Designing a minibinder for the type 1 pili tip component of Plasticicumulans lactativorans

Target sequence: MDIRELLHRWQASGADQAPAEKMVVHLSLHDVARVAALADLFPTKTPAAIAAELLSAALDQVEAAFPYVQGQRVIAEDEQGDPIYEDAGLTPRFIDLTKQHSNRLRASRQAGA

Starting binder: GEEEDEESEEEKAELKMELKGALLVLKYYLDWYKEEGLESKKVDFLVSQAQSMIRRNGFGKMSKKEIKKIIKLAQKAIKEIRKEIKKAEQ

A model of the two together, with the target as the first chain:
Amino acid sequence: MDIRELLHRWQASGADQAPAEKMVVHLSLHDVARVAALADLFPTKTPAAIAAELLSAALDQVEAAFPYVQGQRVIAEDEQGDPIYEDAGLTPRFIDLTKQHSNRLRASRQAGA
Amino acid sequence: GEEEDEESEEEKAELKMELKGALLVLKYYLDWYKEEGLESKKVDFLVSQAQSMIRRNGFGKMSKKEIKKIIKLAQKAIKEIRKEIKKAEQ
Repeated sequence: MDIRELLHRWQASGADQAPAEKMVVHLSLHDVARVAALADLFPTKTPAAIAAELLSAALDQVEAAFPYVQGQRVIAEDEQGDPIYEDAGLTPRFIDLTKQHSNRLRASRQAGA
Repeated sequence: GEEEDEESEEEKAELKMELKGALLVLKYYLDWYKEEGLESKKVDFLVSQAQSMIRRNGFGKMSKKEIKKIIKLAQKAIKEIRKEIKKAEQ
């Protein structure tokens, strides 16, 4: 998600929701102060919600920053018959690992319920 | 003109690589989305728009503007798929 889009959503959105999973992080004083300032500017959001949404937007940008590395295997063709080669970079592994961890976390949560 | 033709072809080649990458990311997320059993009219619409633009022109004949628009449609579709997966994870 683009940071500009995120700011627009904070202006338009009223509801705040807590994340489903917890991760403990230690932030610099400066970062905590900036998150608190954002919460003052957008009072319908808690500092925790802002931090969670910023992390989500940053993870989207990390994923988008992985370069496509053209591999050797053709895995698709466009409408004109041009080959689309597999990505030999990190993107397919990152997405697959994300899915595996999603499945693991959901299975762990349901087993505890 | 002629200067635009040479620089335009190099820029188009780079954009075509970016488009192929974006379409692959979209393919990977669509596969996950389908495994989750999710359905979204907005996702269907965005994917259909991107496919229609590719079918109409083909990669070889698309302008830089058209390639950039398809990349944006693919990115919007990926964003919507992530949103639906996140809802399902809650």

All structures and changes in binding described here are computed predictions, not measurements.

1. The starting binder is our template, the design each step is compared with until a better one replaces it. Its Gly21 grazes target Tyr68, and its Tyr28 rests on target Pro92 and Ile95. How do Gly21 to Met and Tyr28 to Arg look for predicted binding? Unremarkable, with binding about unchanged. Arg28 keeps the packing and adds a salt bridge to target Asp96. Met21 settles against Tyr68, but binder Leu24 loses that contact, so gains and losses may cancel.

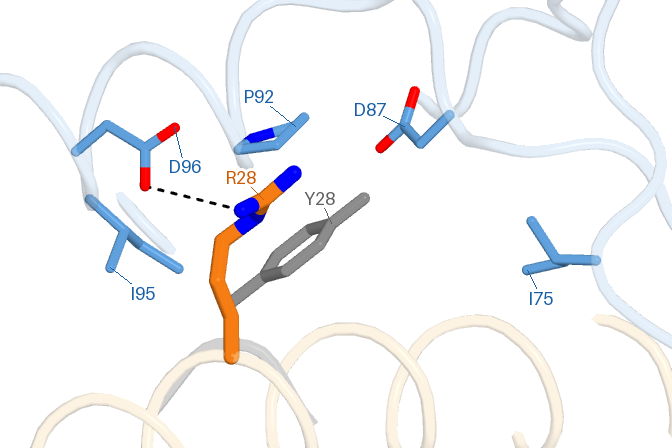
Binder Tyr28 to Arg near target Pro92, Ile95 and Asp96, with the old side chain gray, the new one orange and target residues blue. Here and below, any dashes link polar atoms that lie close in one sampled model; only those that persist from model to model count as bonds in the text.

2. Binder Ile54 brushes target Glu79, and binder Lys86 hydrogen-bonds to target Ser56. Is predicted binding worse or better with Ile54 to Asn and Lys86 to Thr? Neither; it stays about level. The new residues make no lasting contact with the target, which suggests that the old contacts contribute little.

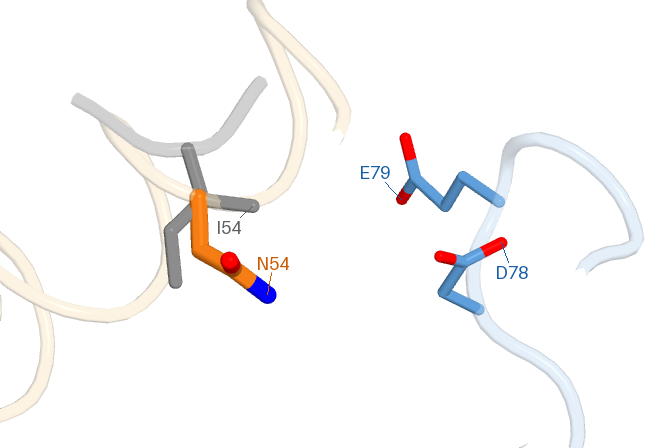
Binder Ile54 to Asn, near target Asp78 and Glu79.

3. In helix 3, binder Glu89 hydrogen-bonds to target Ser102, lies against Arg106 and makes a backbone hydrogen bond with Arg109. Does Glu89 to Asn weaken predicted binding? Yes, greatly. The binder can no longer be placed reliably, so there are no new contacts to read. Asn may be too short and polar to lie well along this target helix.

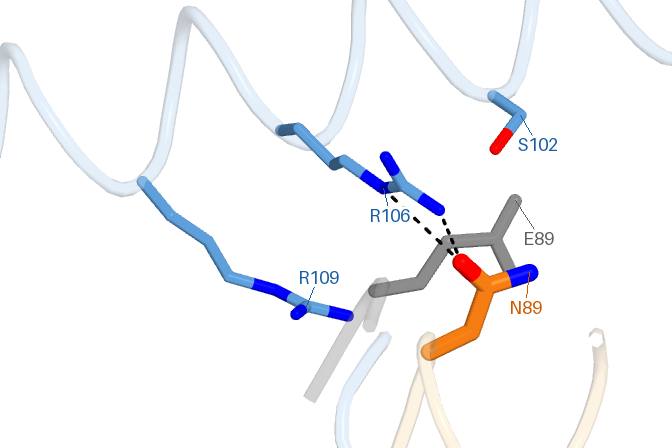
Binder Glu89 to Asn, with target Ser102, Arg106 and Arg109.

4. Binder Lys20, in helix 1, only skims target Pro83. How does Lys20 to Ile look in the prediction? Promising: binding improves, and this becomes the template. Ile20 packs against target Tyr68, whose aromatic ring probably suits a branched, nonpolar neighbor better than a flexible, charged one.

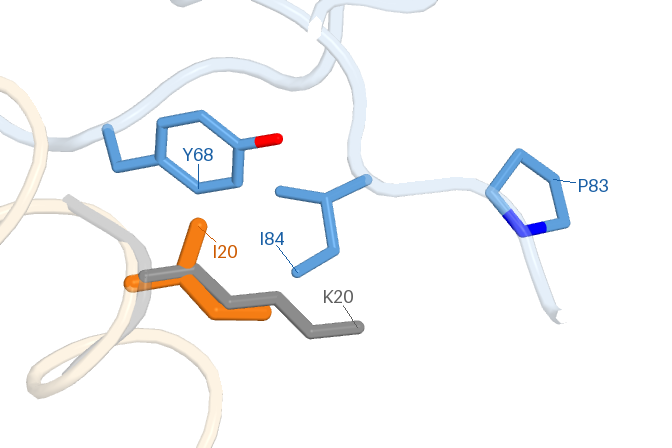
Binder Lys20 to Ile, with target Tyr68, Pro83 and Ile84.

5. Binder Val25 lightly touches target Thr91 and Ile95, while binder Tyr29 hydrogen-bonds to target Glu63 and leans on Ile95. Is modelled binding worse or better with Val25 to Ile and Tyr29 to Thr? Worse. Ile25 packs against Thr91, but Thr29 loses the hydrogen bond and scarcely reaches Ile95. Losing the long aromatic side chain is the likelier cause, though the substitutions are not tested apart.

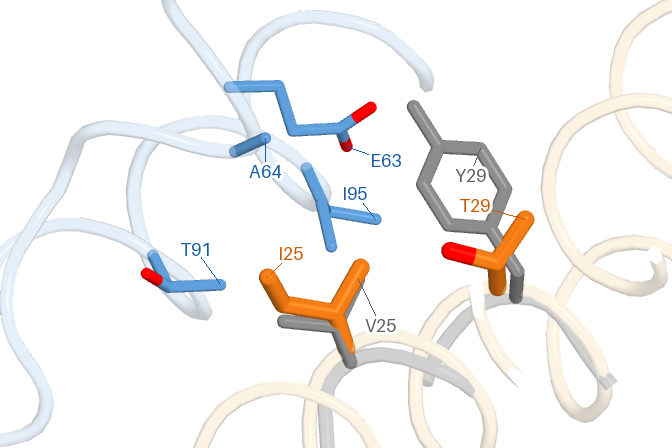
Binder Val25 to Ile and Tyr29 to Thr, with target Glu63, Thr91 and Ile95.

6. Binder Trp32 lies across target Thr98, Lys99 and Ser102. Does Trp32 to Glu weaken predicted binding? Yes, severely, and no dependable bound arrangement emerges. Glu could in principle pair with Lys99, but it presumably cannot replace the broad surface of the Trp ring.

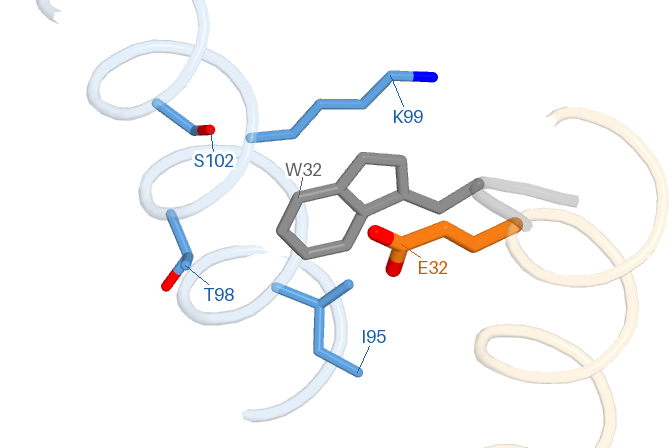
Binder Trp32 to Glu, with target Thr98, Lys99 and Ser102.

7. Binder Ile54 has no stable target contact in this template, while binder Arg82 packs against target Asp60 and forms salt bridges with Asp60 and Glu63. How do Ile54 to Leu and Arg82 to Lys look for predicted binding? Promising: it improves, and both enter the template. Lys82 keeps the salt bridges without the packing, Leu54 grazes target Glu79, and binder Lys86 lets go of target Ser56. These contacts do not explain the gain.

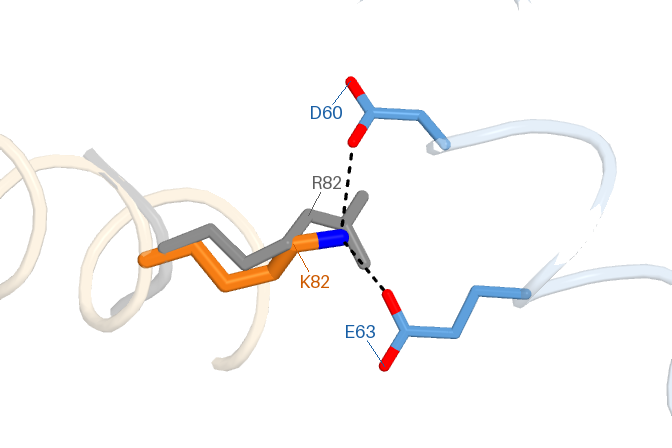
Binder Arg82 to Lys, with target Asp60 and Glu63.

8. Binder Gly21 hardly touches target Tyr68, and binder Glu36 forms a salt bridge with target Arg106. Is predicted binding worse or better with Gly21 to Phe and Glu36 to Asp? Worse. Yet Phe21 packs against target Tyr68 and Thr91, and Asp36 keeps the bridge. The ring may crowd the interface, or the shorter acid may pair less comfortably; the contacts cannot tell us.

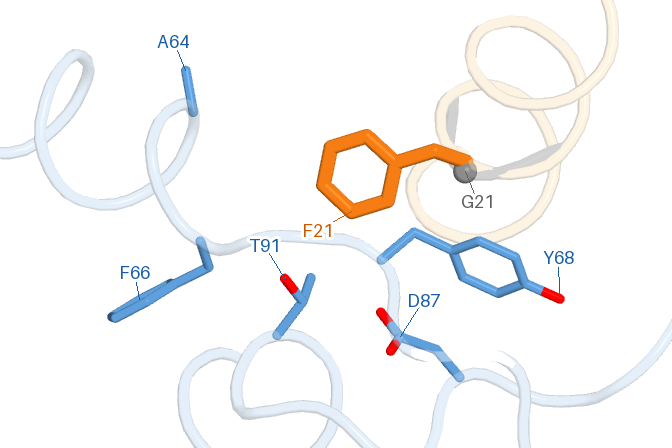
Binder Gly21 to Phe, with target Tyr68, Asp87 and Thr91.

9. Binder Tyr28 sits on target Pro92 and Ile95, and binder Phe59, in a loop, on target Asp78 and Ile84. Do Tyr28 to Arg and Phe59 to Ile weaken predicted binding? No, they strengthen it, and both join the template. Arg28 keeps the packing and pairs with target Asp96. Ile59 leaves Ile84 but stays on Asp78, adding a backbone hydrogen bond, and binder Lys61 now meets target Gln80. Both the salt bridge and a better-seated loop may help, but neither substitution is tested alone.

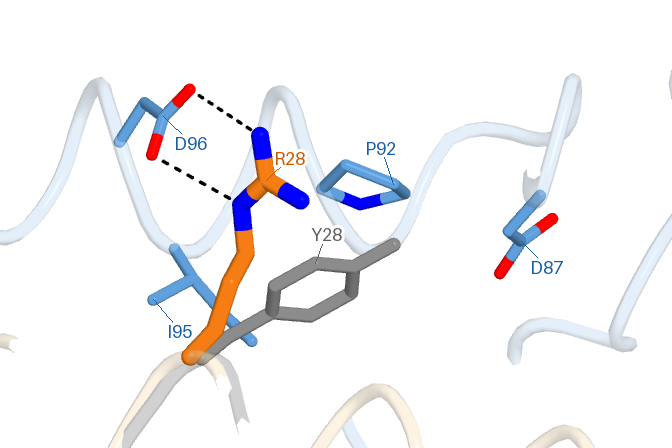
Binder Tyr28 to Arg, with target Pro92, Ile95 and Asp96.

10. Binder Glu6, early in helix 1, has no regular contact with the target. How does Glu6 to Pro look for predicted binding? Unremarkable, with little change, so the template stays. Pro6 makes no contact either. Proline can break a helix, but is probably tolerated this near the chain's start.

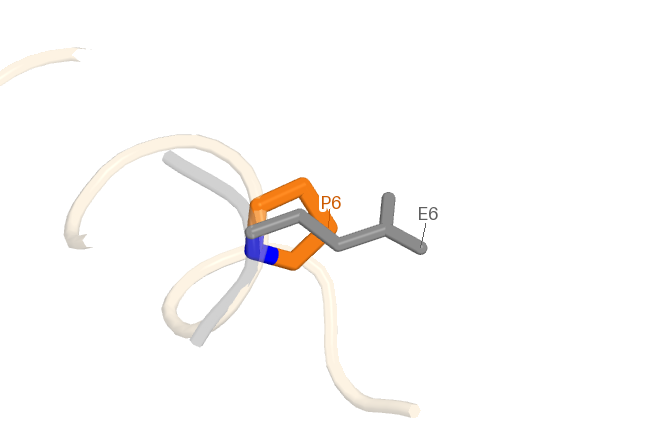
Binder Glu6 to Pro, with no target residue close enough to draw.

11. Binder Arg28 packs against target Pro92 and Ile95 and pairs with Asp96, while binder Gly58 skims target Asp78, Glu79 and Gln80. Is predicted binding worse or better with Arg28 to Trp and Gly58 to Tyr? Much worse. Trp28 keeps the packing but loses the salt bridge. Tyr58 presses on Glu79 and Gln80, while binder Ile59 and Lys61 lose their target contacts. The missing charge and a displaced loop could both contribute.

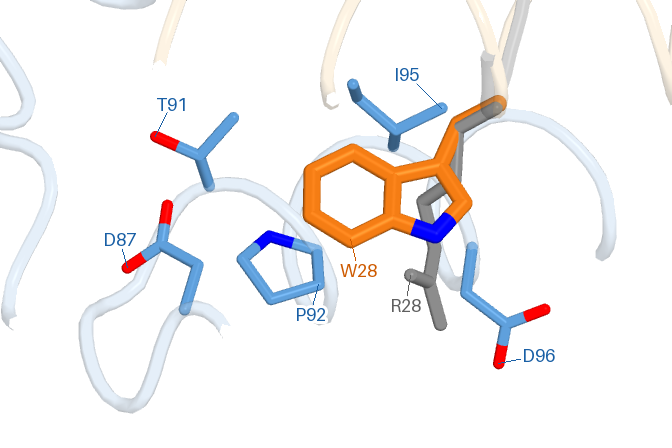
Binder Arg28 to Trp, with target Pro92, Ile95 and Asp96.

12. Binder Leu24 nestles against target Tyr68 and Ile75. Does Leu24 to Met weaken predicted binding? Yes, it does. Met24 holds on to Ile75 but not Tyr68. Both side chains are nonpolar, so the branched shape of Leu probably matters for touching both at once.

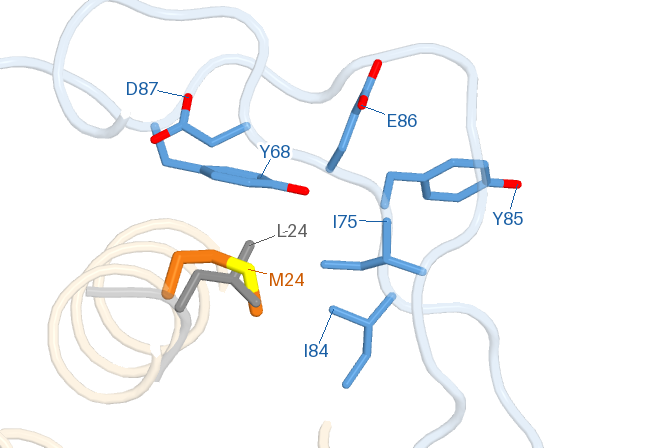
Binder Leu24 to Met, with target Tyr68 and Ile75.

13. Binder Leu24 again starts against target Tyr68 and Ile75, and binder Glu36 is paired with target Arg106. How do Leu24 to Asn and Glu36 to Arg look for predicted binding? Poor; it deteriorates. Asn24 trades its nonpolar partners for target Glu86 and Asp87, hydrogen-bonding to the backbone of Tyr85 and Asp87. Arg36 puts a like charge against Arg106. Binder Glu89 loses its packing on Arg106, though binder Ile59 gains target Ile84. Lost nonpolar contact and charge repulsion are both plausible causes.

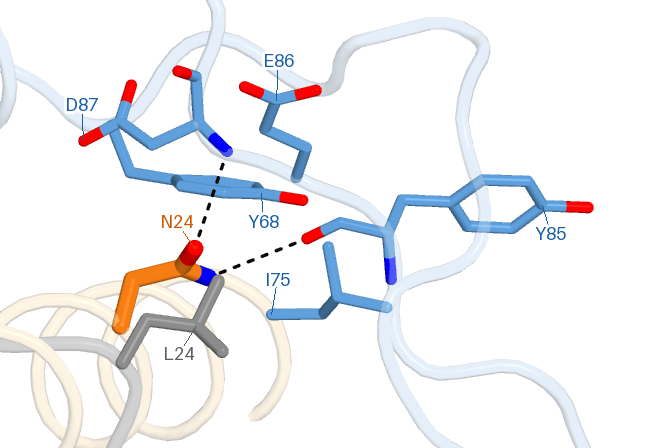
Binder Leu24 to Asn, with target Tyr68, Ile75, Tyr85, Glu86 and Asp87.

14. Binder Glu89 still contacts target Ser102, Arg106 and Arg109. Is predicted binding worse or better with Glu89 to Leu? Neither; it is about the same, and Glu stays. Leu89 packs against Ser102 and Arg106 and keeps the backbone hydrogen bond to Arg109. Set beside Asn in step 3, this suggests that a side chain able to pack here matters more than a negative charge.

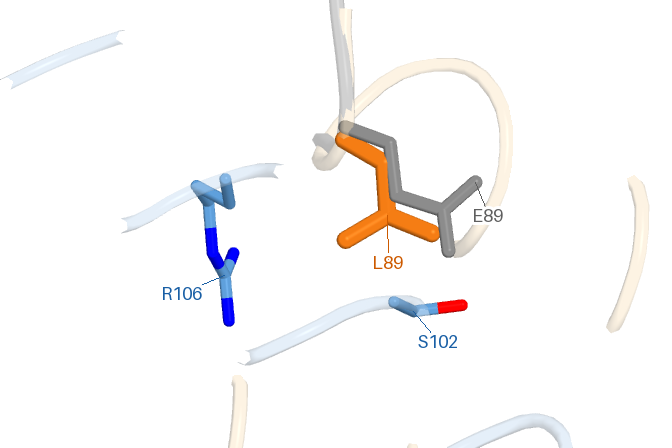
Binder Glu89 to Leu, with target Ser102 and Arg106.

15. Binder Lys61 rests against target Gln80. Does Lys61 to Leu weaken predicted binding? No, it looks unaffected, and the template is kept. Leu61 makes the same contact, so the hydrocarbon part of the side chain probably suffices.

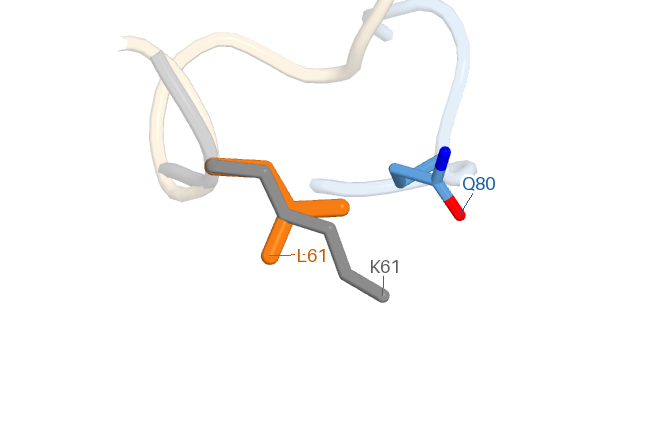
Binder Lys61 to Leu, with target Gln80.

16. Binder Ala13 and Glu39 make no lasting contact with the target. How do Ala13 to Glu and Glu39 to Lys look for predicted binding? Unremarkable, with no clear change, so neither is retained. Both new residues stay off the interface, which likely explains the result. Binder Gln90 picks up target Pro19, to no evident benefit.

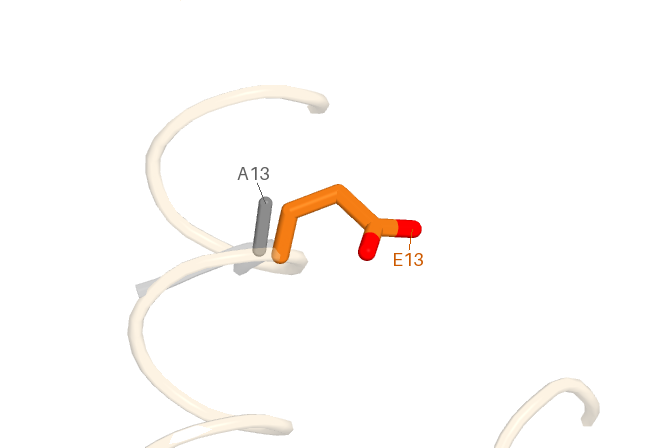
Binder Ala13 to Glu, with no target residue close enough to draw.

17. Binder Ile20 and Leu24 both pack against target Tyr68, and Leu24 also reaches Ile75. Is predicted binding worse or better with Ile20 to Thr and Leu24 to Lys? Far worse. Both still touch Tyr68, but Lys24 leaves Ile75 and hydrogen-bonds to the backbone of target Tyr85. Binder Val25 gains target Thr91, while binder Ile59 and Lys61 lose their target contacts. Polar residues probably suit this nonpolar patch poorly, and may shift the binder enough to unseat its loop.

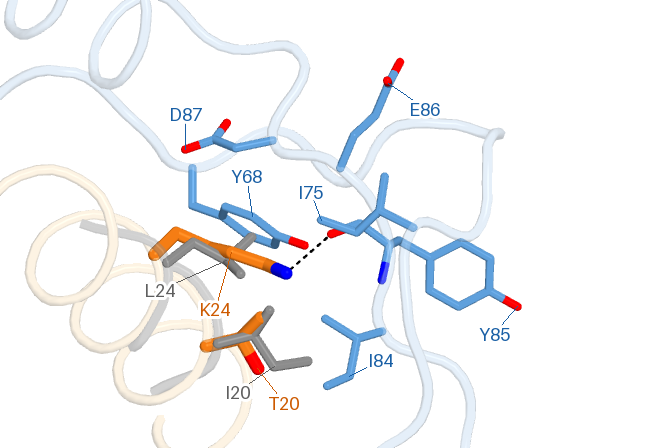
Binder Leu24 to Lys and Ile20 to Thr, with target Tyr68, Ile75 and Tyr85.

The best design is the template from step 9, carrying Lys20 to Ile, Tyr28 to Arg, Ile54 to Leu, Phe59 to Ile and Arg82 to Lys. It is predicted to bind far better than the starting binder, with a confidently modelled interface.

Final binder: GEEEDEESEEEKAELKMELIGALLVLKRYLDWYKEEGLESKKVDFLVSQAQSMLRRNGIGKMSKKEIKKIIKLAQKAIKEIKKEIKKAEQ

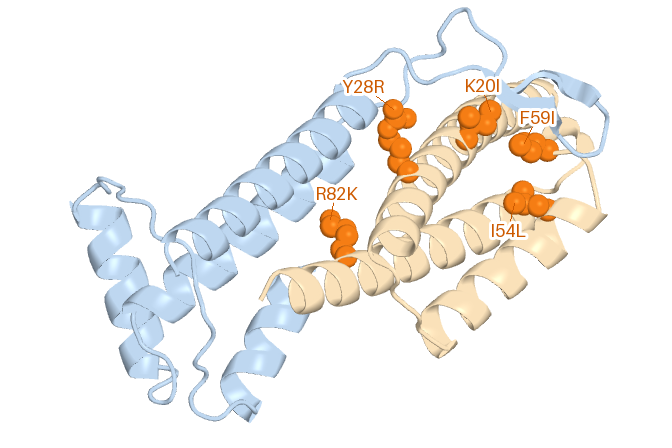
The final complex, with the target pale blue, the binder pale orange and side chains that differ from the start as orange spheres.

The predictions favor a binder whose first helix covers target Tyr68 and Ile75 with nonpolar side chains: Met17 and, especially, the branched Ile20 and Leu24. Further along, they favor binder Trp32 across target Thr98, Lys99 and Ser102, and, on evidence from paired substitutions, binder Tyr29 reaching target Glu63 and Ile95. Binder position 89 seems to need a side chain that packs against target Arg106, such as Glu or Leu.

Around these contacts, the favored design matches charges. Binder Arg28 meets target Asp96, binder Lys82 meets target Asp60 and Glu63, and binder Glu36 meets target Arg106. Binder Glu35 and Lys79 pair with target Lys99 and Glu5, respectively, though neither is varied. The binder's loop, with Gly58 and Ile59, sits beside target Asp78.

On the binder, the predictions argue against Met at 24, Glu at 32 and Asn at 89. Less directly, because these come in pairs, they discourage polar residues at 20 and 24, Trp at 28, Thr at 29, Arg or Asp at 36, and aromatic rings in place of Gly21 or Gly58.